Researcher: A phenylalanine on a short strand marks this site on CcmA, a bactofilin-family protein from Paracoccaceae. The binder is a nanobody, and both chains are numbered sequentially, not by an antibody scheme.

Target: MSNSSPAGKSVLASDLKITGDIVSKGSIEVMGEIDGSITADSVIVSHEGNVKGTIAAKTVDMRGSMNGKVDSGTLTLRSAAQVTAEVVYTTLSIESGAQVEGSFKIKKA

Starting nanobody: EVQLVESGGGLVQAGESLRLSCAASGSTSGILEMGWYRQPPGKQREGVAAIILGRLTAYAESVKGRFAISKANAKNTVYLQMNSLRPEDTAVYYCKVWVSSVNYWGQGTQVTVSS

Here is the predicted structure of the unmutated complex.
């Protein structure tokens, strides 16, 4: 029985470069380069991923590189993350090894 | 495994100050974020202040400029200095740490600010 899910996961492959705005109602995994904005429910920036600009999502799992602004509910910075950003978050979790610079502000849930 | 002990809460008048402390013990190597959350009466728990990577600070907008978070590096102890207290700061204040993919929470300490 098929139950296709239109709010699925989008994977932006590692050889992909996107300039512009990306909007999804579901999940986005960034393995390539994004210069612009990402708005989604969930964003994973993989080890290979590199985002310059803005990420806005309910959850962000950062394993790669980010430069710009992050506006998230739950933000997890994994051990290989390299983040230079203005960060607004509700909940932050950070693993040993993450490299982080910039400013941080806690927002209301 | 980490245990958190909060202290320093109490009843104060508006405009006064309190200092909360939270001492972490147990398996505390690798703690990279320590912070304070609060739960006002009848409301959801909300973030107040955090120290990130032992050096970066984050504050909720409602407390910025009034509250200051600091850490005693040798003791795995975080402090929250709460100045110019207002009745809306009344809440149970919880210490939180994140380590090894687990959040650890203290039992909470009551802060009550009367007008």
């Amino acid at each position: 029985m098929s139950n296709s899910s239109p709010a699925g996961k989008s994977v932006l492959a590692s050889d992909l470069k996107i300039t512009g705005d990306i909007v999804s109602k579901g999940s986005i995994e960034v393995m390539g380069e994004i210069d612009g904005s990402i708005t989604a429910d969930s964003v994973i920036v993989s080890h290979e991923g590199n985002v310059k600009g803005t990420i806005a999502a309910k959850t962000v799992d950062m394993r790669g590189s980010m430069n710009g602004k992050v506006d998230s509910g739950t933000l997890t910075l994994r051990s290989a993350a390299q983040v230079t950003a203005e960060v607004v978050y509700t909940t932050l979790s950070i693993e040993s090894g993450a490299q982080v610079e910039g400013s941080f502000k806690i927002k209301k849930a | 495994e980490v245990q958190l002990v909060e202290s320093g809460g109490g009843l104060v008048q508006a405009g006064e100050s309190l200092r909360l402390s939270c001492a972490a013990s147990g398996s505390t190597s690798g703690i990279l974020e320590m912070g304070w959350y609060r739960q006002p009466p009848g409301k959801q728990r909300e973030g107040v202040a955090a120290i990130i990577l032992g050096r970066l600070t984050a504050y909720a907008e409602s407390v910025k400029g009034r509250f200051a978070i600091s850490k005693a590096n040798a003791k795995n102890t975080v402090y929250l200095q709460m100045n110019s207290l207002r009745p809306e700061d009344t809440a149970v204040y919880y210490c939180k740490v994140w380590v090894s993919s687990v959040n650890y929470w203290g039992q909470g300490t009551q802060v009550t600010v009367s007008s």

How do they meet?

Modeller: The nanobody's CDR2 covers that residue, the target's Phe104, and its nonpolar neighbours, while CDR1 and CDR3 lie by the target's Ile94. Every structure and effect on binding here is computed, not measured. Each step is compared with the reference, the best design so far.

Researcher: What does Arg55→Thr do in CDR2?

Modeller: It is predicted to destabilize the complex. Arg55 makes a salt bridge with the target's Glu101 and a hydrogen bond to the backbone of its Val100. Threonine is short and uncharged, so it probably replaces neither, though the variant's pose is uncertain.

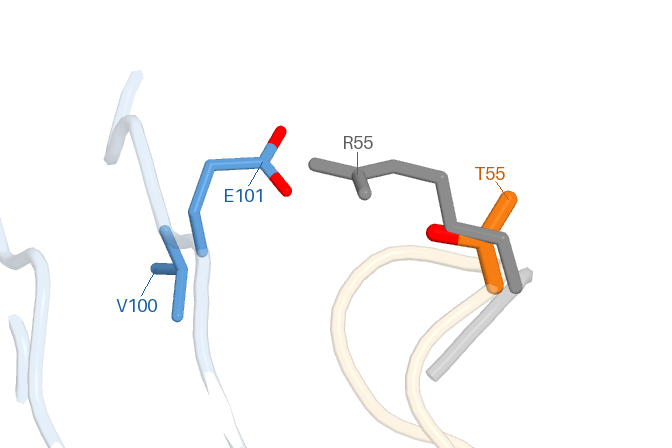
Arg55→Thr by the target's Val100 and Glu101, with the old side chain gray, the new one orange and target residues blue. Each close-up shows one of several predicted models, with close polar atoms joined by dashes; a bond that most other predictions lack is treated as absent in the text.

Researcher: And Trp98→Lys, in CDR3?

Modeller: Predicted affinity rises sharply, making this the reference. Tryptophan rests on the target's Ser93 and Ile94 and hydrogen-bonds to the Ile94 backbone. Lysine keeps that bond and adds one to Ser93. A slender, flexible chain may fit this strand better than a bulky ring.

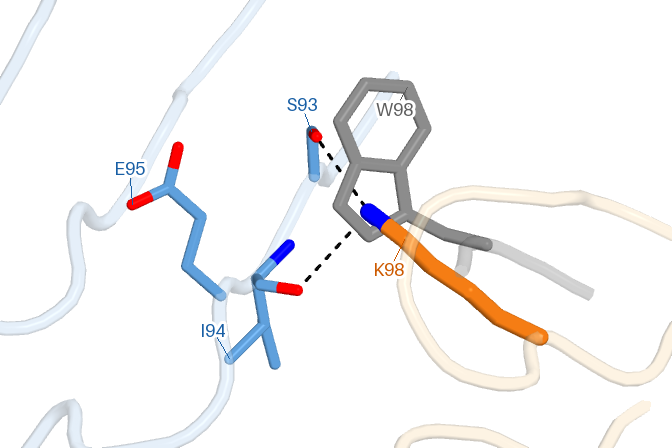
Trp98→Lys by the target's Ser93, Ile94 and Glu95.

Researcher: What about Leu56→Ser in CDR2 with Ser100→Trp in CDR3?

Modeller: Predicted affinity falls steeply, and no reliable pose emerges. Leu56 covers the target's Val100 and Phe104, whereas the nanobody's Ser100 has no consistent contact. Lost nonpolar cover or added bulk could be responsible.

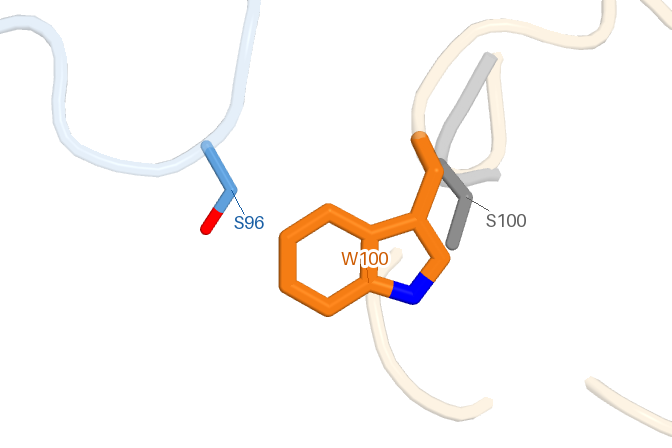
Ser100→Trp near the target's Ser96.

Researcher: Ile52→Val together with Arg55→Glu, both in CDR2?

Modeller: The pair is predicted to destabilize the complex severely, leaving its geometry in doubt. Ile52 nestles against the target's Tyr89, Leu92 and Phe104. Valine offers less to pack there, and glutamate would put like charge beside the target's Glu101. This step cannot separate the two effects.

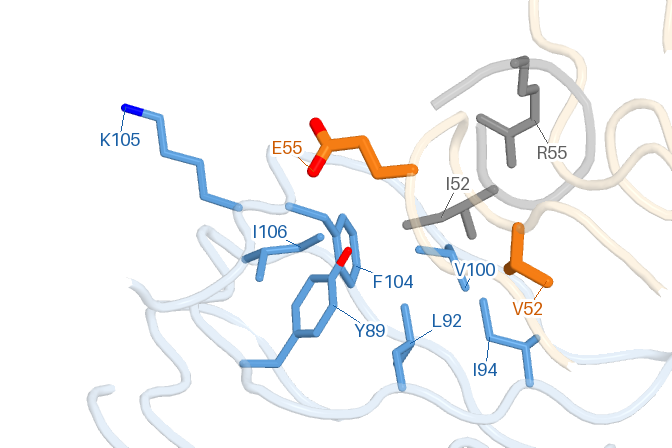
Ile52→Val and Arg55→Glu, with target residues including Tyr89, Leu92, Val100 and Phe104.

Researcher: Suppose Arg55→Glu comes with Lys98→Leu instead.

Modeller: Predicted affinity drops a long way, with no trustworthy pose. Besides the charge reversal, leucine's side chain cannot form lysine's hydrogen bond to the target's Ser93. Its share of the loss is unknown.

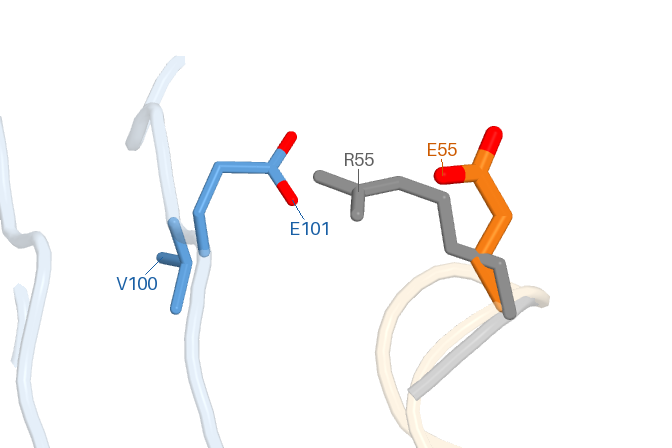
Arg55→Glu by the target's Val100 and Glu101.

Researcher: How do Leu56→Phe and Thr57→Arg fare in CDR2?

Modeller: They are predicted to stabilize the complex, and both enter the reference. Phenylalanine keeps leucine's contacts with the target's Val100 and Phe104 and extends over Glu101 and Gly102. Position 57 only grazes Phe104 before and after, and Lys98 loses its bond to the target's Ile94 backbone. The ring's wider coverage is a plausible cause, but neither replacement is isolated.

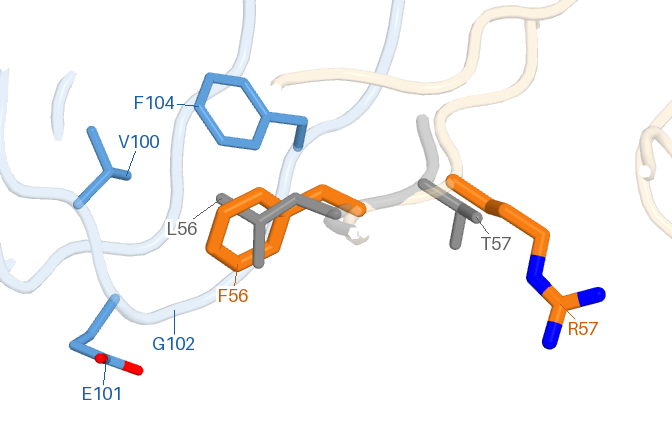
Leu56→Phe and Thr57→Arg by the target's Val100, Glu101, Gly102 and Phe104.

Researcher: Does Leu53→Ile, in the same loop, matter?

Modeller: Predicted affinity falls. Leucine spans the target's Ile94 and Val100, but isoleucine touches only Ile94, which the nanobody's Leu32 now also meets. Branching nearer the backbone seems to cost the reach to Val100.

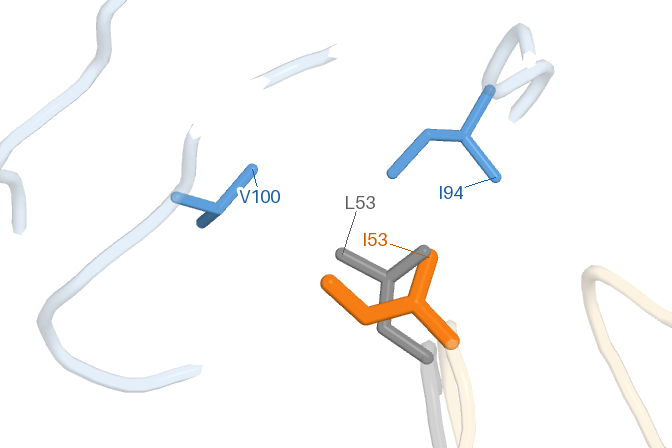
Leu53→Ile by the target's Ile94 and Val100.

Researcher: What of Glu33→Arg in CDR1 with Ile52→Leu?

Modeller: A large fall in affinity is predicted, without a dependable pose. Glu33 only brushes the target's Leu92, while Ile52 sits among Tyr89, Leu92 and Phe104. Either the longer, positive side chain or leucine's different shape might disturb that patch.

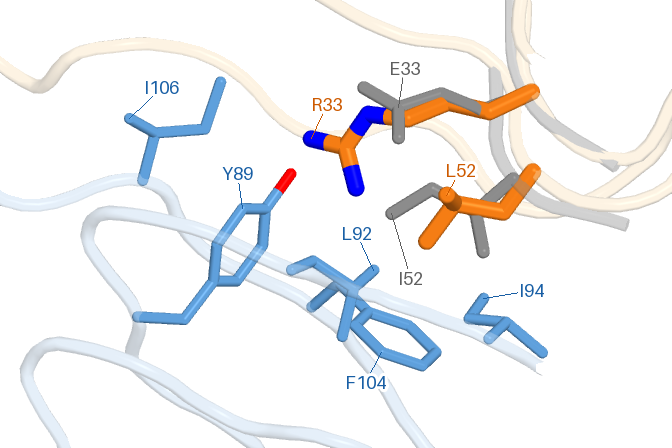
Glu33→Arg and Ile52→Leu by the target's Tyr89, Leu92, Ile94, Phe104 and Ile106.

Researcher: And Arg55→Leu?

Modeller: It is predicted to destabilize the complex greatly, and the pose is unresolved. Leucine can supply neither the salt bridge to the target's Glu101 nor the side-chain hydrogen bond to Val100. Nonpolar bulk appears to be no substitute.

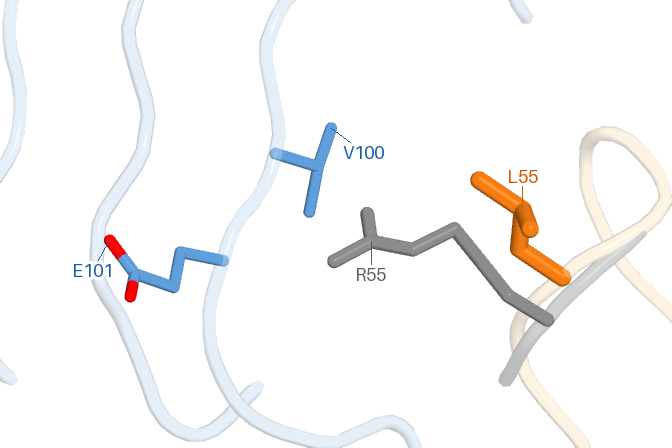
Arg55→Leu by the target's Val100 and Glu101.

Researcher: What happens with Ala58→Ile in CDR2?

Modeller: Predicted affinity plunges. Alanine's methyl group already touches the target's Tyr89, Phe104 and Ile106. Isoleucine probably crowds that space, although there is no firm pose to show it.

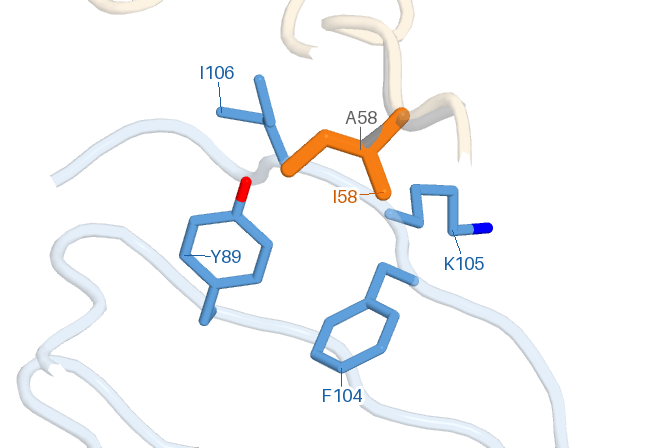
Ala58→Ile by the target's Tyr89, Phe104, Lys105 and Ile106.

Researcher: Arg55→Glu on its own?

Modeller: That too is predicted to destabilize the complex heavily, with an uncertain pose. Attraction to the target's Glu101 presumably becomes repulsion, and the donor to the Val100 backbone is gone. This replacement could account for the losses in both earlier pairs containing it, so they say little about Ile52→Val or Lys98→Leu.

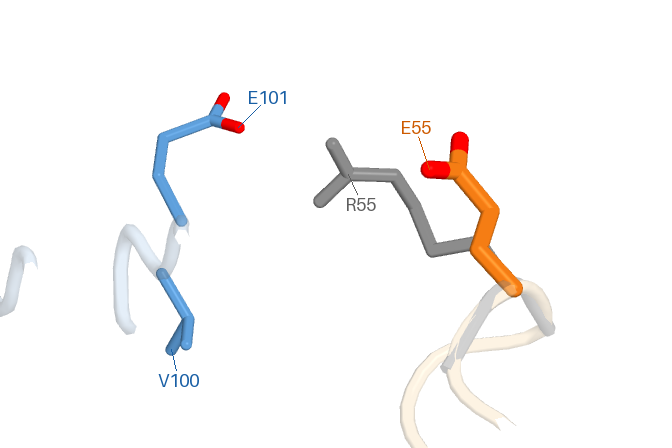
Arg55→Glu alone, by the target's Val100 and Glu101.

Researcher: How about Ile52→Tyr?

Modeller: Predicted affinity falls far, and the nanobody docks differently. Tyrosine leaves isoleucine's place by the target's Tyr89, Leu92 and Phe104. It lies against the target's Ile94, Ala98 and Val100 instead, hydrogen-bonding to the backbone of Gly97 and Ala98. The ring may be too large for the original spot, and its new bonds do not compensate.

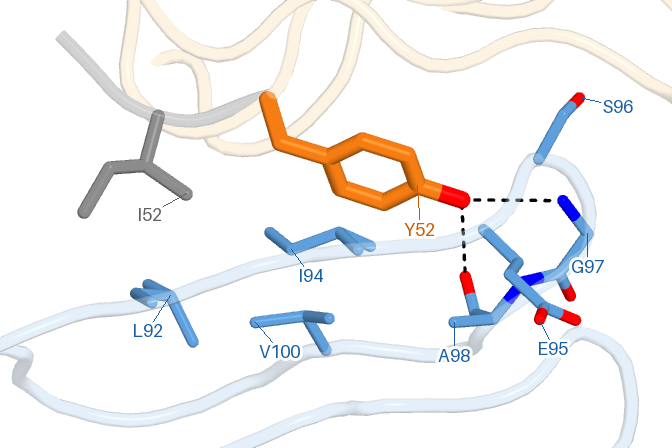
Ile52→Tyr, with target residues including Ile94, Gly97, Ala98 and Val100.

Researcher: What does Glu33→Val do?

Modeller: It is predicted to destabilize the complex strongly, and no pose is convincing. Glutamate's faint contact with the target's Leu92 does not explain so large an effect.

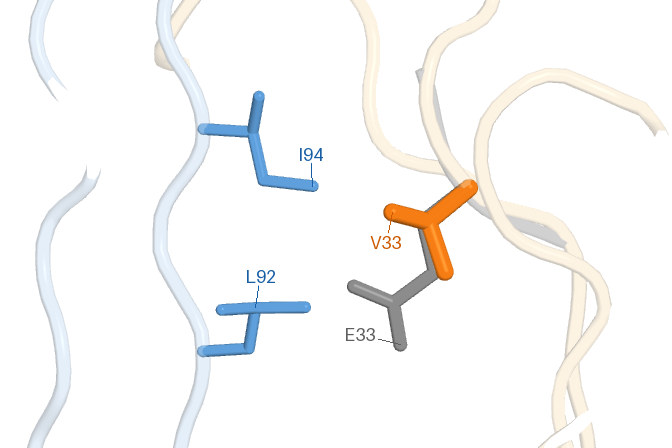
Glu33→Val by the target's Leu92 and Ile94.

Researcher: Tyr59→Gly in CDR2, combined with Ser100→Ala?

Modeller: The predicted loss of affinity is large, and the placement doubtful. Tyr59 hydrogen-bonds to the target's Ile106, backbone to backbone, while the nanobody's Ser100 just skims the target's Ile94. Glycine could keep that bond, but its flexibility may loosen the strand. Neither replacement can be singled out.

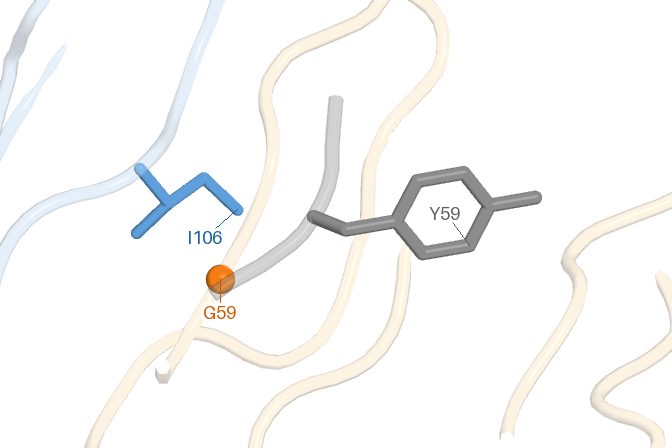
Tyr59→Gly by the target's Ile106.

Researcher: And Leu53→Gly with Lys98→Leu?

Modeller: Together they are predicted to destabilize the complex badly, with no settled pose. Glycine removes the side chain spanning the target's Ile94 and Val100, and leucine gives up the hydrogen bond to Ser93. Their separate costs are unclear.

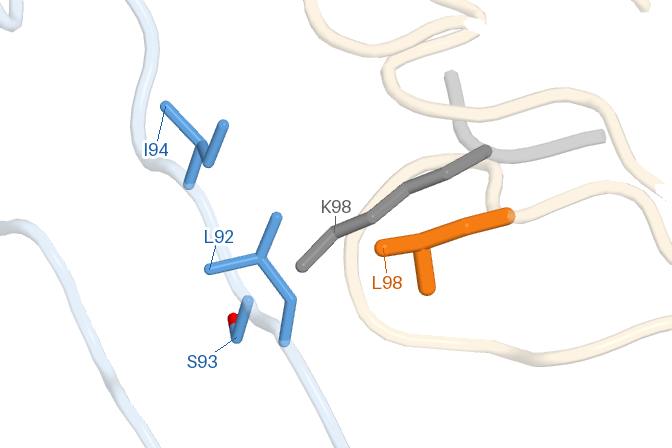
Lys98→Leu by the target's Leu92, Ser93 and Ile94.

Researcher: What about Lys98→Met?

Modeller: Predicted affinity rises, and methionine joins the reference. It trades lysine's hydrogen bond to the target's Ser93 for packing against Ser93 and Ile94, while the nanobody's Ser101 gains a bond to the Ile94 backbone. Position 98 thus seems to need a slender, flexible chain rather than a charge.

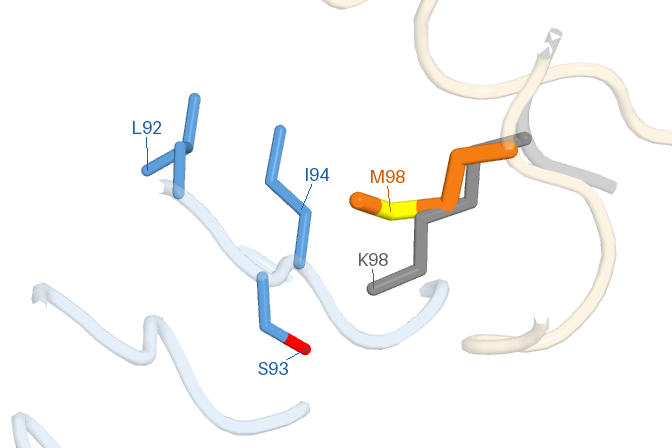
Lys98→Met by the target's Leu92, Ser93 and Ile94.

Researcher: And Phe56→Thr?

Modeller: Predicted affinity falls sharply. Threonine keeps only the target's Phe104, abandoning Val100, Glu101 and Gly102, and a new contact between the nanobody's Leu32 and the target's Ser96 does not make up for it. Broad nonpolar cover appears to matter here.

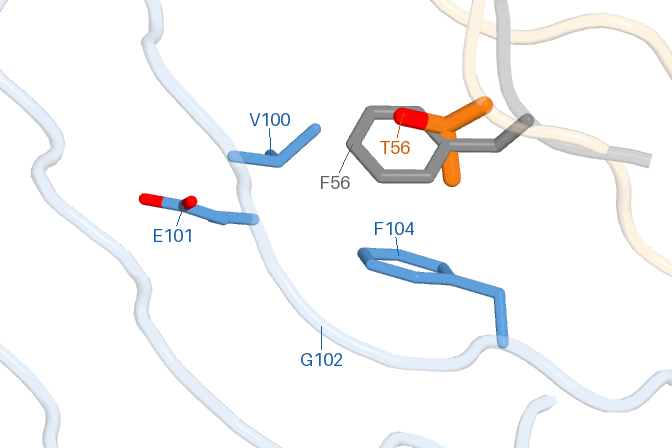
Phe56→Thr by the target's Val100, Glu101, Gly102 and Phe104.

Researcher: Which design is best overall?

Modeller: The one carrying Leu56→Phe, Thr57→Arg and Trp98→Met. Its predicted affinity is far above that of the start, and its interface is modelled with confidence.

Final nanobody: EVQLVESGGGLVQAGESLRLSCAASGSTSGILEMGWYRQPPGKQREGVAAIILGRFRAYAESVKGRFAISKANAKNTVYLQMNSLRPEDTAVYYCKVMVSSVNYWGQGTQVTVSS

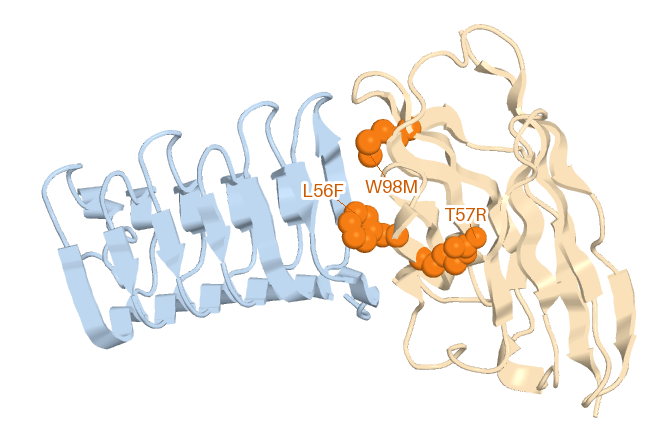
The whole final complex, with the target pale blue, the nanobody pale orange and side chains that differ from the start as orange spheres.

Researcher: So what does this target want from a binder?

Modeller: The predictions favor closely fitted nonpolar side chains around the target's Phe104, Val100 and Ile94: isoleucine at nanobody position 52, leucine at 53, a broad ring at 56, a small alanine at 58 and a flexible methionine at 98. They also favor Arg55, which reaches the target's Glu101 and Val100 backbone, and Glu33, for unclear reasons.

The modelled interface further includes Tyr59 paired with the target's Ile106 backbone, Glu61 bridging to its Lys105, and Leu32 and Ser101 at its Ile94, though none is varied alone. The predictions argue against an uncharged or acidic residue at 55, extra bulk at 52 or 58, and branching next to the backbone at 33, 53 or 56.